Engineer: The target is the plasmid mobilization relaxosome protein MobC from Sphingobacteriaceae, possibly just one domain of it: MGDLKKLSGRPKMAGGKKTKFINVRFTDDEYEVVVALEKELGTSKTDLIRMRVLSDAKQAVINSKELIKHLDNIGAEVGRVGNNINQLARHANVLKLQGSLNPIVIDRFNRLFEEYLQIQQALEAALRKILRAMAN

The starting design is an 87-residue minibinder: MSSSSIKELLEKVLELIEKARKINEEIEEVLSEVEEVVISLEDDDDDDDDDDIKELKKKLKKDKKLFKKLKKELEALYKQVKKIKKS

Structure prediction before any mutation:
Amino acid sequence: MGDLKKLSGRPKMAGGKKTKFINVRFTDDEYEVVVALEKELGTSKTDLIRMRVLSDAKQAVINSKELIKHLDNIGAEVGRVGNNINQLARHANVLKLQGSLNPIVIDRFNRLFEEYLQIQQALEAALRKILRAMAN
Amino acid sequence: MSSSSIKELLEKVLELIEKARKINEEIEEVLSEVEEVVISLEDDDDDDDDDDIKELKKKLKKDKKLFKKLKKELEALYKQVKKIKKS
Repeated sequence: MGDLKKLSGRPKMAGGKKTKFINVRFTDDEYEVVVALEKELGTSKTDLIRMRVLSDAKQAVINSKELIKHLDNIGAEVGRVGNNINQLARHANVLKLQGSLNPIVIDRFNRLFEEYLQIQQALEAALRKILRAMAN
Repeated sequence: MSSSSIKELLEKVLELIEKARKINEEIEEVLSEVEEVVISLEDDDDDDDDDDIKELKKKLKKDKKLFKKLKKELEALYKQVKKIKKS
């Protein structure tokens, strides 16, 4: 009788017993990738799968929530500045700043803020692509 | 999804954050230039224009505060993205 239980050689874990199992099939090419990772990382196939599934899923959820929070905060602050731009330009004109303030300064502000808005939109798009990739 | 593809997107995000930080600093410089002009035009509590100048000064302080908050959010986002890229 072969001793297949030698292959499982699991370290003892704190907490509950491992009484559930999941069957997963791999293609030959996928299996070769798992074997290579096993050798590279020096862990068993079982431990590799458990570590990746349990740890990465938890970290992916935490990372997603933090990224969404930062996107929302940036969007809100950019929106508040956007509401002020036309008012700032009007006040500067009314308050005689045109004579003391080079008109190029106001134009520079408007160009910089427009560029900032474009970068914020590109940031949001790139981060949402990352979030979608992490969810799959 | 290949980890190489995600790493490219994370690098692009870091680059965009750095561009945003540089523009944020340039905007802060422009707002400081405008504020200096407003301060130089401000007399001691003297006439009809004081209310308009005070209102402009308030708006400038508000916008500078908002860009400081944006800078902090960009720094926090940068750190979080680097953390994700490192893992």

Where do they meet?

Analyst: Along a mostly helical face of MobC. The binder's first helix follows the target from Ala133 back past Leu123, Tyr116 and Phe109 to the loop around Leu101. Its second helix runs from the target's Leu95 past Leu88 and Ile74 to Asn63. All structures and outcomes here come from structure prediction, with no binding measured.

Engineer: What does L16F do, in the binder's first helix?

Analyst: The modelled interaction gets weaker. Leu16 lies against the target's Ile119, Ala122 and Leu123, whereas phenylalanine loses Ile119. The rigid ring probably fits this patch less well, and the starting design remains the template for the next swap.

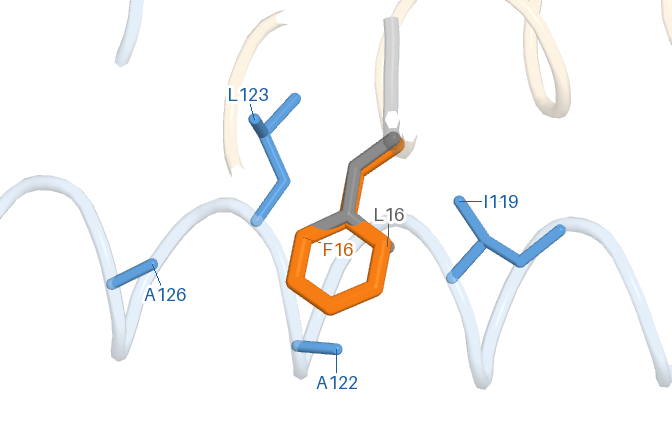
L16F beside the target's Ile119, Ala122, Leu123 and Ala126, with the old side chain gray, the new one orange and target residues blue. These views use one predicted model apiece and draw its polar contacts as dashes; the text follows the consensus of the predictions, so the two can differ.

Engineer: And Q80K, near the end of the second helix?

Analyst: The predicted interaction stays about the same. The binder's Gln80 hydrogen-bonds to the target's Asn63 and Glu66. Lysine trades those bonds for a salt bridge with Glu66 and still touches Leu67. The exchange seems even, and the swap is not kept.

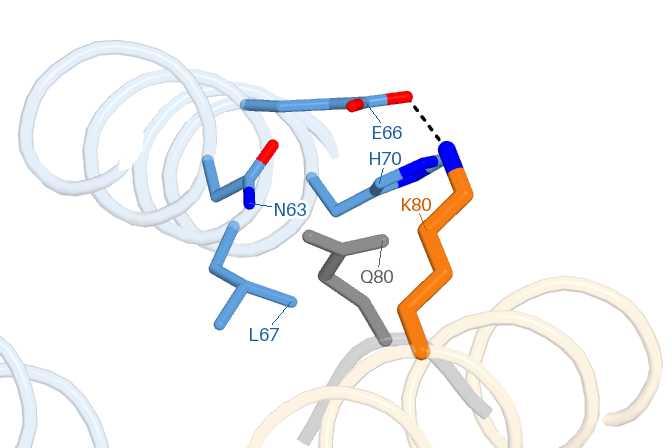
Q80K with the target's Asn63, Glu66, Leu67 and His70.

Engineer: How does I17F fare?

Analyst: It weakens the modelled interaction. Ile17 touches the target's Leu123, and phenylalanine reaches Leu67 as well. But the binder shifts, and its Val13, Asn24 and Leu31 lose packing against the target's Ala126, Tyr116 and Phe109. Making room for the ring may unsettle the first helix, so Ile17 stays.

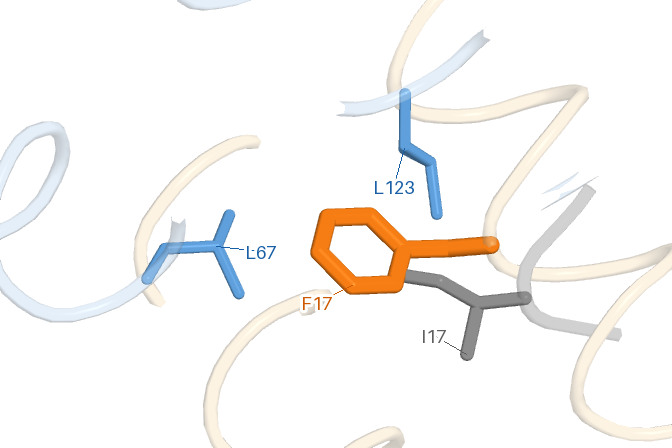
I17F with the target's Leu67 and Leu123.

Engineer: What about V37E, toward the far end of that helix?

Analyst: The modelled interaction gets stronger. Val37 rests against the target's Leu97, Ser100 and Leu101. Glutamate keeps Leu101 and hydrogen-bonds to the backbone of Asn102. Loops often leave backbone NH groups free for a carboxylate, which may explain the gain, even though the binder's Lys69 loses its salt bridge to the target's Glu77. This variant becomes the template.

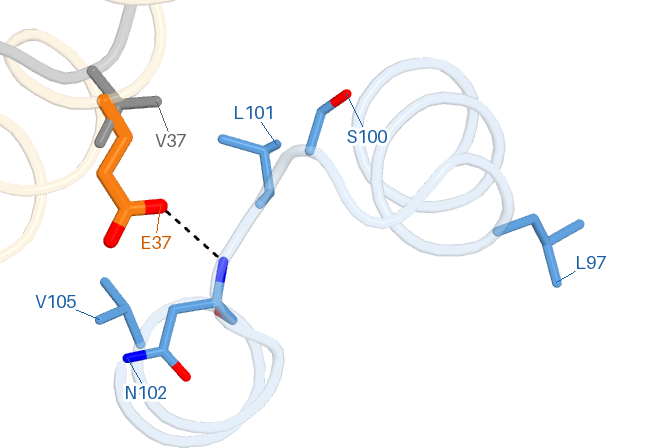
V37E with the target's Leu97, Ser100, Leu101, Asn102 and Val105.

Engineer: Then L41V, a turn further along?

Analyst: The predicted interaction hardly changes. In the template, Leu41 touches the target's Leu95 and Ser100, while the shorter valine reaches only Ser100. That Leu95 contact appears dispensable, though the template keeps leucine.

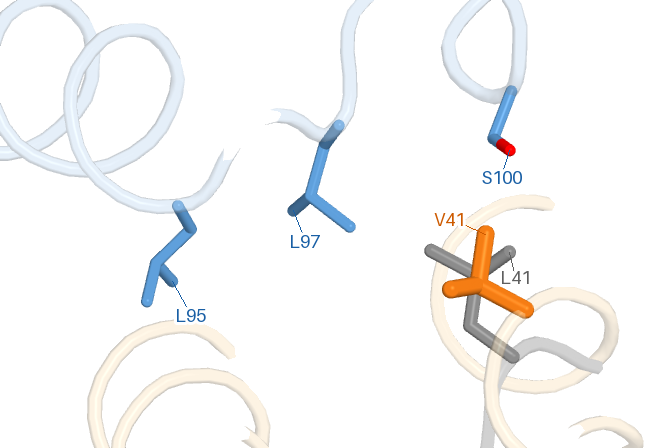
L41V with the target's Leu95, Leu97 and Ser100.

Engineer: What happens with K59N, in the second helix?

Analyst: The modelled interaction holds steady. Lys59 hydrogen-bonds to the target's Gln87 and lies along His91, and asparagine only grazes them and Leu88. The lysine's contacts apparently add little. The template is unchanged.

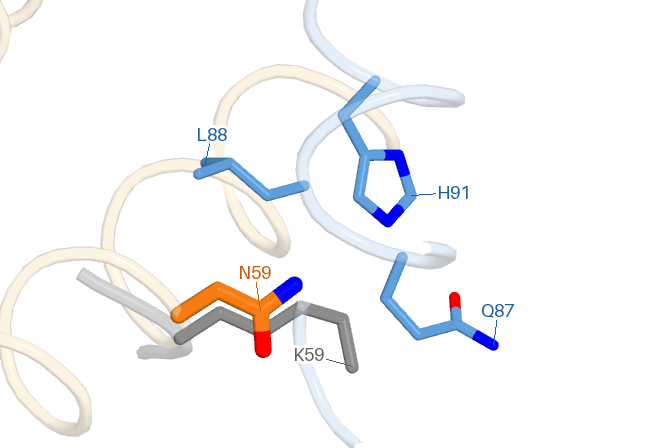
K59N with the target's Gln87, Leu88 and His91.

Engineer: How about L16F+I17A+E37L+L70M?

Analyst: Together they make the modelled interaction weaker. Phe16 again misses the target's Ile119, and Ala17 scarcely reaches Leu123. Leu37 touches Ser100 and Leu101 but cannot make glutamate's bond to the Asn102 backbone. The binder's Met70 keeps the target's Glu77, Val78 and Tyr116 but loses Ile74. L16F is unfavorable alone, yet any of these could contribute, and none is kept.

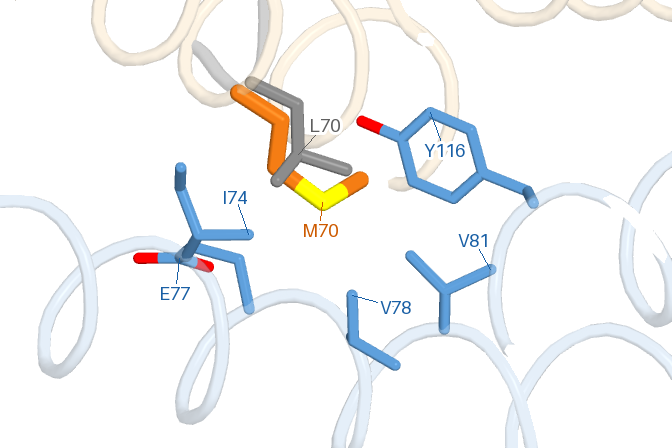
L70M with the target's Ile74, Glu77, Val78, Val81 and Tyr116.

Engineer: What does Q80F give?

Analyst: A stronger modelled interaction. In the template, Gln80 hydrogen-bonds to the target's Asn63 and touches Glu66. Phenylalanine gives up the bond but spreads across Asn63, Glu66, Leu67 and His70. Since lysine's salt bridge brings no gain, broad coverage seems to matter more here than charge pairing. The binder's Phe67 also picks up the target's Tyr116, and Phe80 joins Glu37 in the template.

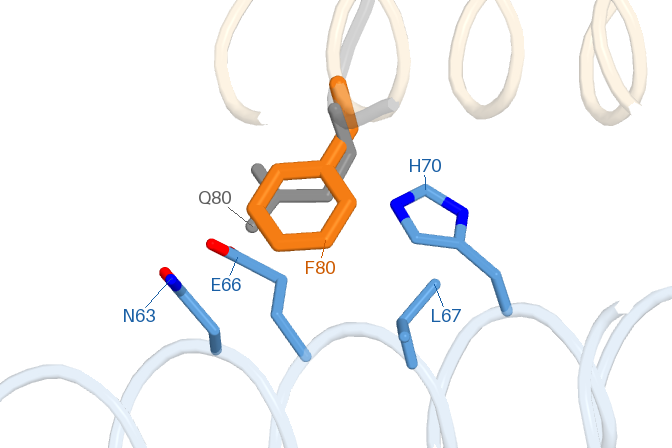
Q80F with the target's Asn63, Glu66, Leu67 and His70.

Engineer: And L31P+K62R+L74A+F80Q?

Analyst: The modelled interaction gets much weaker, and the binder takes a different pose. Leu31 rests on the target's Phe109, but Pro31 ends up only brushing Asn84 and Gln87. Arg62 loses lysine's contact with Asn84, and Gln80 finds no lasting partner. The binder's Ala74, replacing a loosely engaged leucine, lands against the target's Leu67. Proline disrupts helices, which makes it a suspect, but the Phe80 ring is gone too. The template stands.

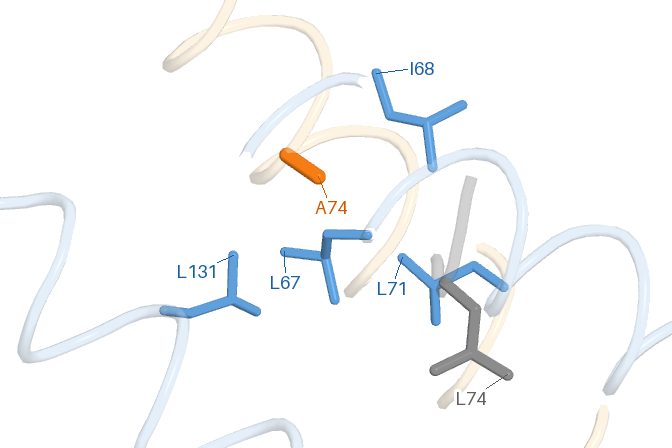
L74A with the target's Leu67, Ile68, Leu71 and Leu131, the old binder laid onto the new pose.

Engineer: What comes of L9M+V13A+D49N+L56V?

Analyst: This set strengthens the modelled interaction. Met9 keeps leucine's contacts with the target's Lys129 and Ile130 and adds Ala133. Ala13 largely gives up valine's hold on Leu123, Ala126 and Leu127. In the binder's loop, Asp49 only skims the target's Gln98, whereas Asn49 hydrogen-bonds to it and touches Leu95. Val56 adds the target's Ala92 and Leu95 to Leu88 and His91, perhaps because a smaller side chain lets the helix settle closer. No single swap can take the credit, and all four enter the template.

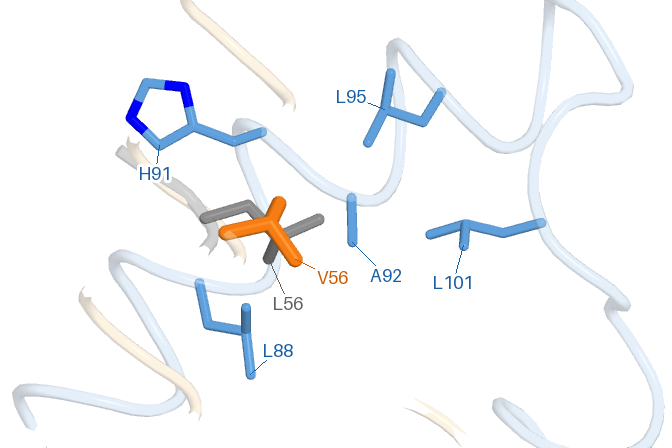
L56V with the target's Leu88, His91, Ala92, Leu95 and Leu101.

Engineer: How does I53V+K59G+D63Q+F67L turn out?

Analyst: The modelled interaction is weaker. Val53 still meets the target's Leu95, and the binder's Gln63 keeps aspartate's hydrogen bond to the target's Asn84. Gly59 retains a backbone bond to Asn84 but loses Gln87 and Leu88. The binder's Phe67 spans the target's Val81, Ile85, Phe113 and Tyr116, while leucine there hardly reaches even Val81. Emptying that hydrophobic patch is a plausible cause, though it isn't isolated. The set is dropped.

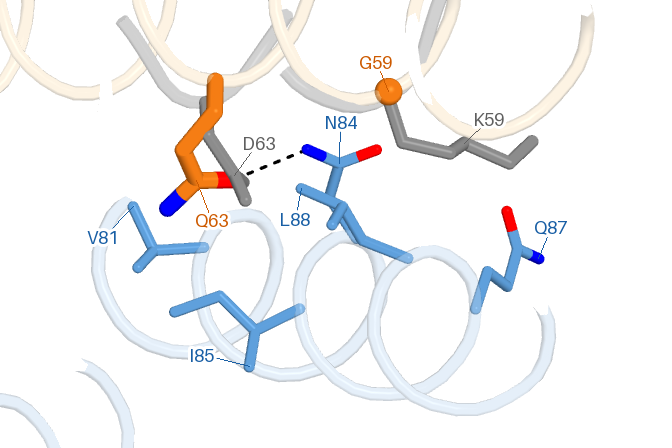
D63Q+K59G with the target's Val81, Asn84, Ile85, Gln87 and Leu88.

Engineer: What about M9K+I23R+V56P+F80E?

Analyst: The modelled interaction weakens sharply. Of methionine's partners on the target, Lys9 keeps only Ile130. Arg23 forms a salt bridge with Glu115 but loses isoleucine's contacts with Leu112 and Ile119. Pro56 loses Ala92 and Leu95 and may distort the second helix. The binder's Glu80 replaces the ring with a negative charge beside the target's own Glu66. Any of these could hurt, and the template stays as it is.

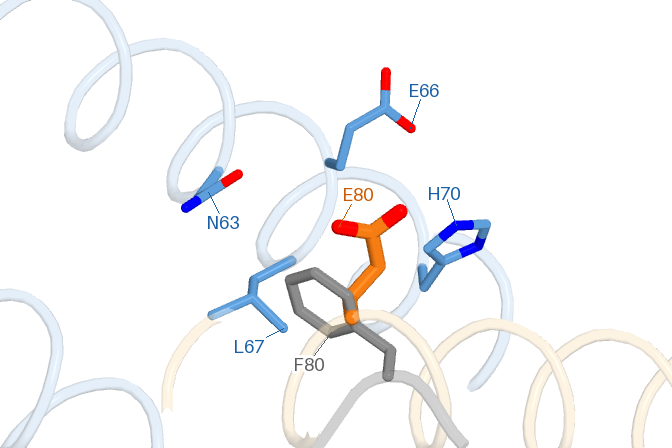
F80E with the target's Asn63, Glu66, Leu67 and His70.

Engineer: And I23L alone?

Analyst: It leaves the predicted interaction much as it was. Leucine loses isoleucine's contact with the target's Leu112 but keeps Glu115, Tyr116 and Ile119. Either branched hydrophobic side chain seems to serve, and Ile23 remains.

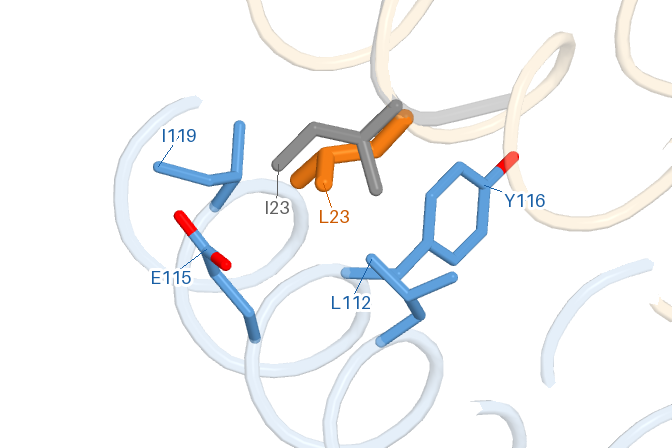
I23L with the target's Leu112, Glu115, Tyr116 and Ile119.

Engineer: What does D63E do?

Analyst: It makes no real difference to the modelled interaction. Like the binder's Asp63, glutamate hydrogen-bonds to the target's Asn84, and it also reaches Ile85. The binder's Phe67 loses Ile85 at the same time, so the changes may cancel. Aspartate stays.

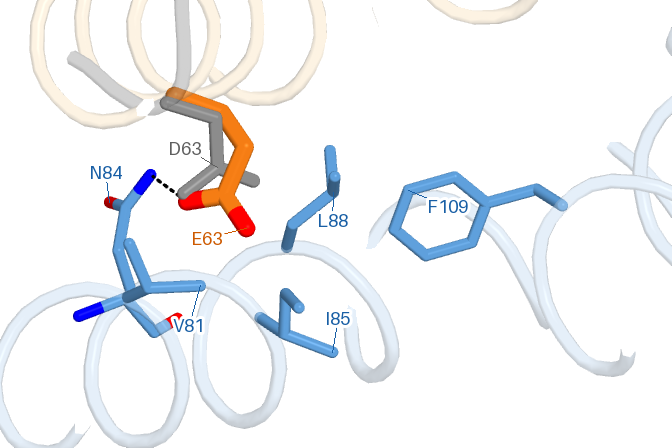
D63E with the target's Val81, Asn84, Ile85, Leu88 and Phe109.

Engineer: How does V30W+A76E+L77S+I84N fare?

Analyst: The modelled interaction becomes far weaker. Val30 sits against the target's Arg108, Phe109 and Leu112. Tryptophan keeps Phe109, reaches Leu88, Val105 and Ile106, and bonds to the Val105 backbone. Yet the binder's Leu31, Val34 and Glu37 all lose contacts, which suggests crowding.

In the binder's second helix, Ser77 gives up most of leucine's contact with the target's His70, Ile74 and Leu127. Glu76, like alanine, only grazes the target's His70, and the binder's Asn84 adds a hydrogen bond to the target's Asn63, which isoleucine simply touches. The bulky tryptophan and the lost leucine are both plausible causes. Nothing is carried forward.

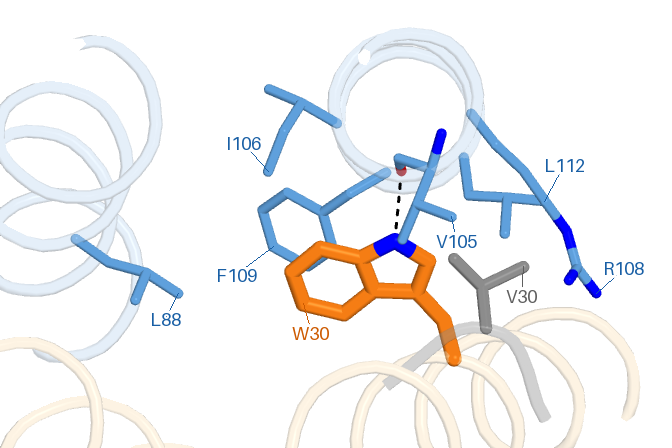
V30W with the target's Leu88, Val105, Ile106, Arg108, Phe109 and Leu112.

Engineer: And V34I?

Analyst: The predicted interaction is essentially unchanged. Val34 touches the target's Ile106, and isoleucine adds Val105. There seems to be room for the extra carbon but little benefit, so valine stays.

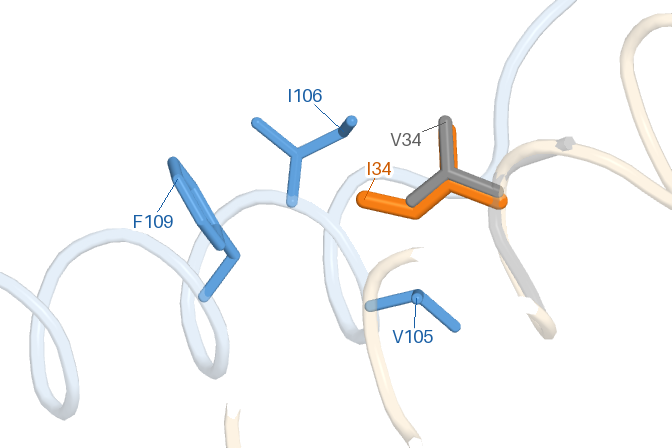
V34I with the target's Val105, Ile106 and Phe109.

Engineer: What about I6F, near the binder's N-terminus?

Analyst: The modelled interaction comes out about level. Ile6 touches the target's Ala133, and phenylalanine extends to Ile130 and Met134. Farther away, the binder's Leu70 loses the target's Ile74. This end of the interface appears to tolerate a ring without rewarding it, and the swap is not kept.

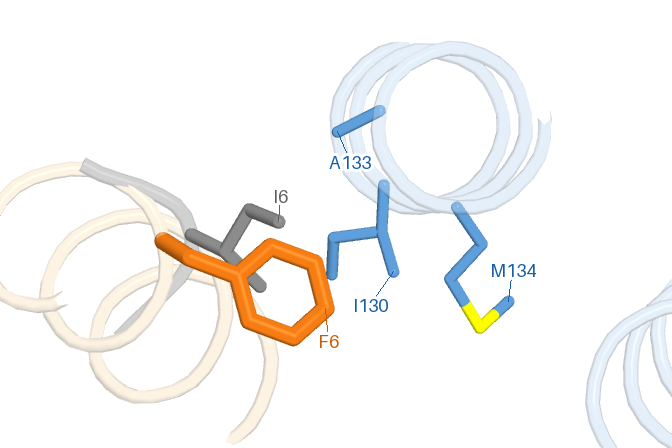
I6F with the target's Ile130, Ala133 and Met134.

Engineer: How does A20S do?

Analyst: It barely moves the predicted interaction. Ala20 makes only light contact with the target's Tyr116, Ile119 and Gln120, and serine adds a hydrogen bond to Gln120. That bond may only repay the cost of taking a hydroxyl out of water. Alanine stays.

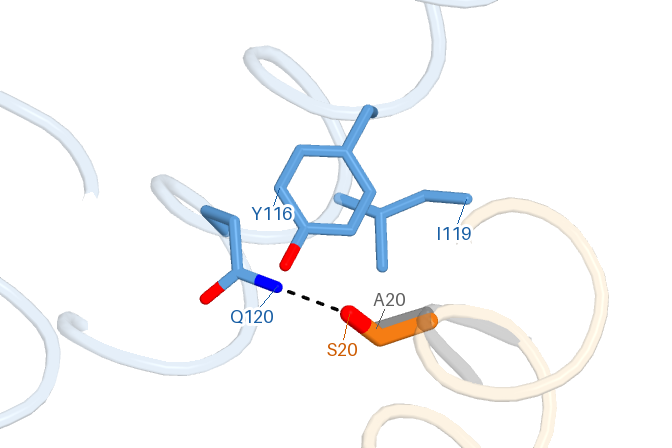
A20S with the target's Tyr116, Ile119 and Gln120.

Engineer: And K59G on its own?

Analyst: The modelled interaction remains about the same. Glycine keeps the backbone bond to the target's Asn84 while losing lysine's contacts with Gln87 and Leu88. As with asparagine, the lysine side chain looks dispensable. That suggests the weakening with I53V+K59G+D63Q+F67L involves the other swaps. The template keeps Lys59.

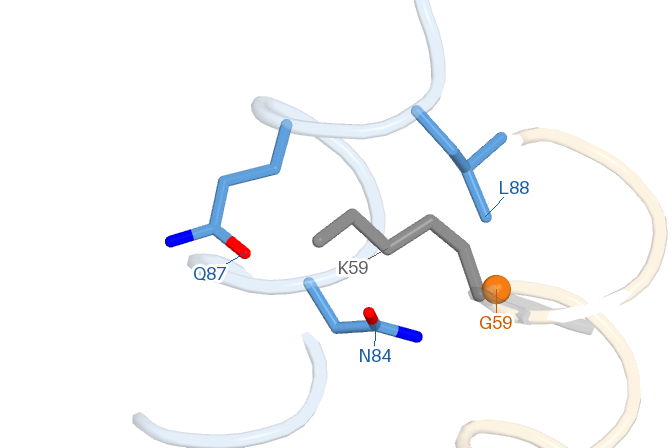
K59G with the target's Asn84, Gln87 and Leu88.

Engineer: Which design is best overall?

Analyst: The template carrying L9M+V13A+V37E+D49N+L56V+Q80F. Its modelled interaction is far stronger than the starting design's, and its interface is predicted with confidence. Its sequence is: MSSSSIKEMLEKALELIEKARKINEEIEEVLSEVEEEVISLEDDDDDDNDDDIKEVKKKLKKDKKLFKKLKKELEALYKFVKKIKKS

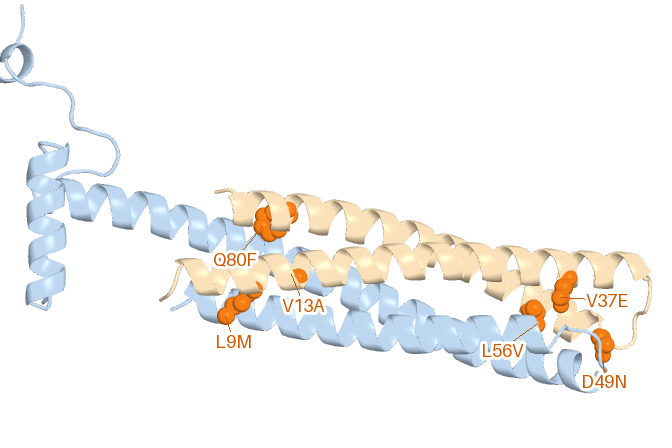
The final complex, with the target pale blue, the binder pale orange and side chains that differ from the start as orange spheres.

Engineer: So what does MobC want from a binder?

Analyst: The predictions favor two unbroken helices with a well-fitted hydrophobic face. On the binder's first helix, Leu16 and Ile17 cover the target's Leu123, while Ile23, Ile27, Val30 and Leu31 cover the stretch from Phe109 to Ile119. On the second, the binder's Val56, Phe67, Leu70 and Leu77 follow the target from Leu95 to His70, although their individual contributions are not isolated.

The clearest predicted gains come from glutamate at binder position 37, bonding to the target's Asn102 backbone, and phenylalanine at binder position 80, covering the target's Asn63, Glu66, Leu67 and His70. Met9, Ala13, Asn49 and Val56 are favored as a group. Binder position 59 is permissive, and positions 6, 20, 23, 34, 41 and 63 accept the alternatives tried singly, without gain.

The predictions disfavor phenylalanine at binder positions 16 and 17. With less certainty, because these swaps come in combinations, they argue against proline within either helix, tryptophan at 30, smaller side chains at 67 and 77, and charges at 9 and 23. The same caution applies to an acid at binder position 80, facing the target's Glu66.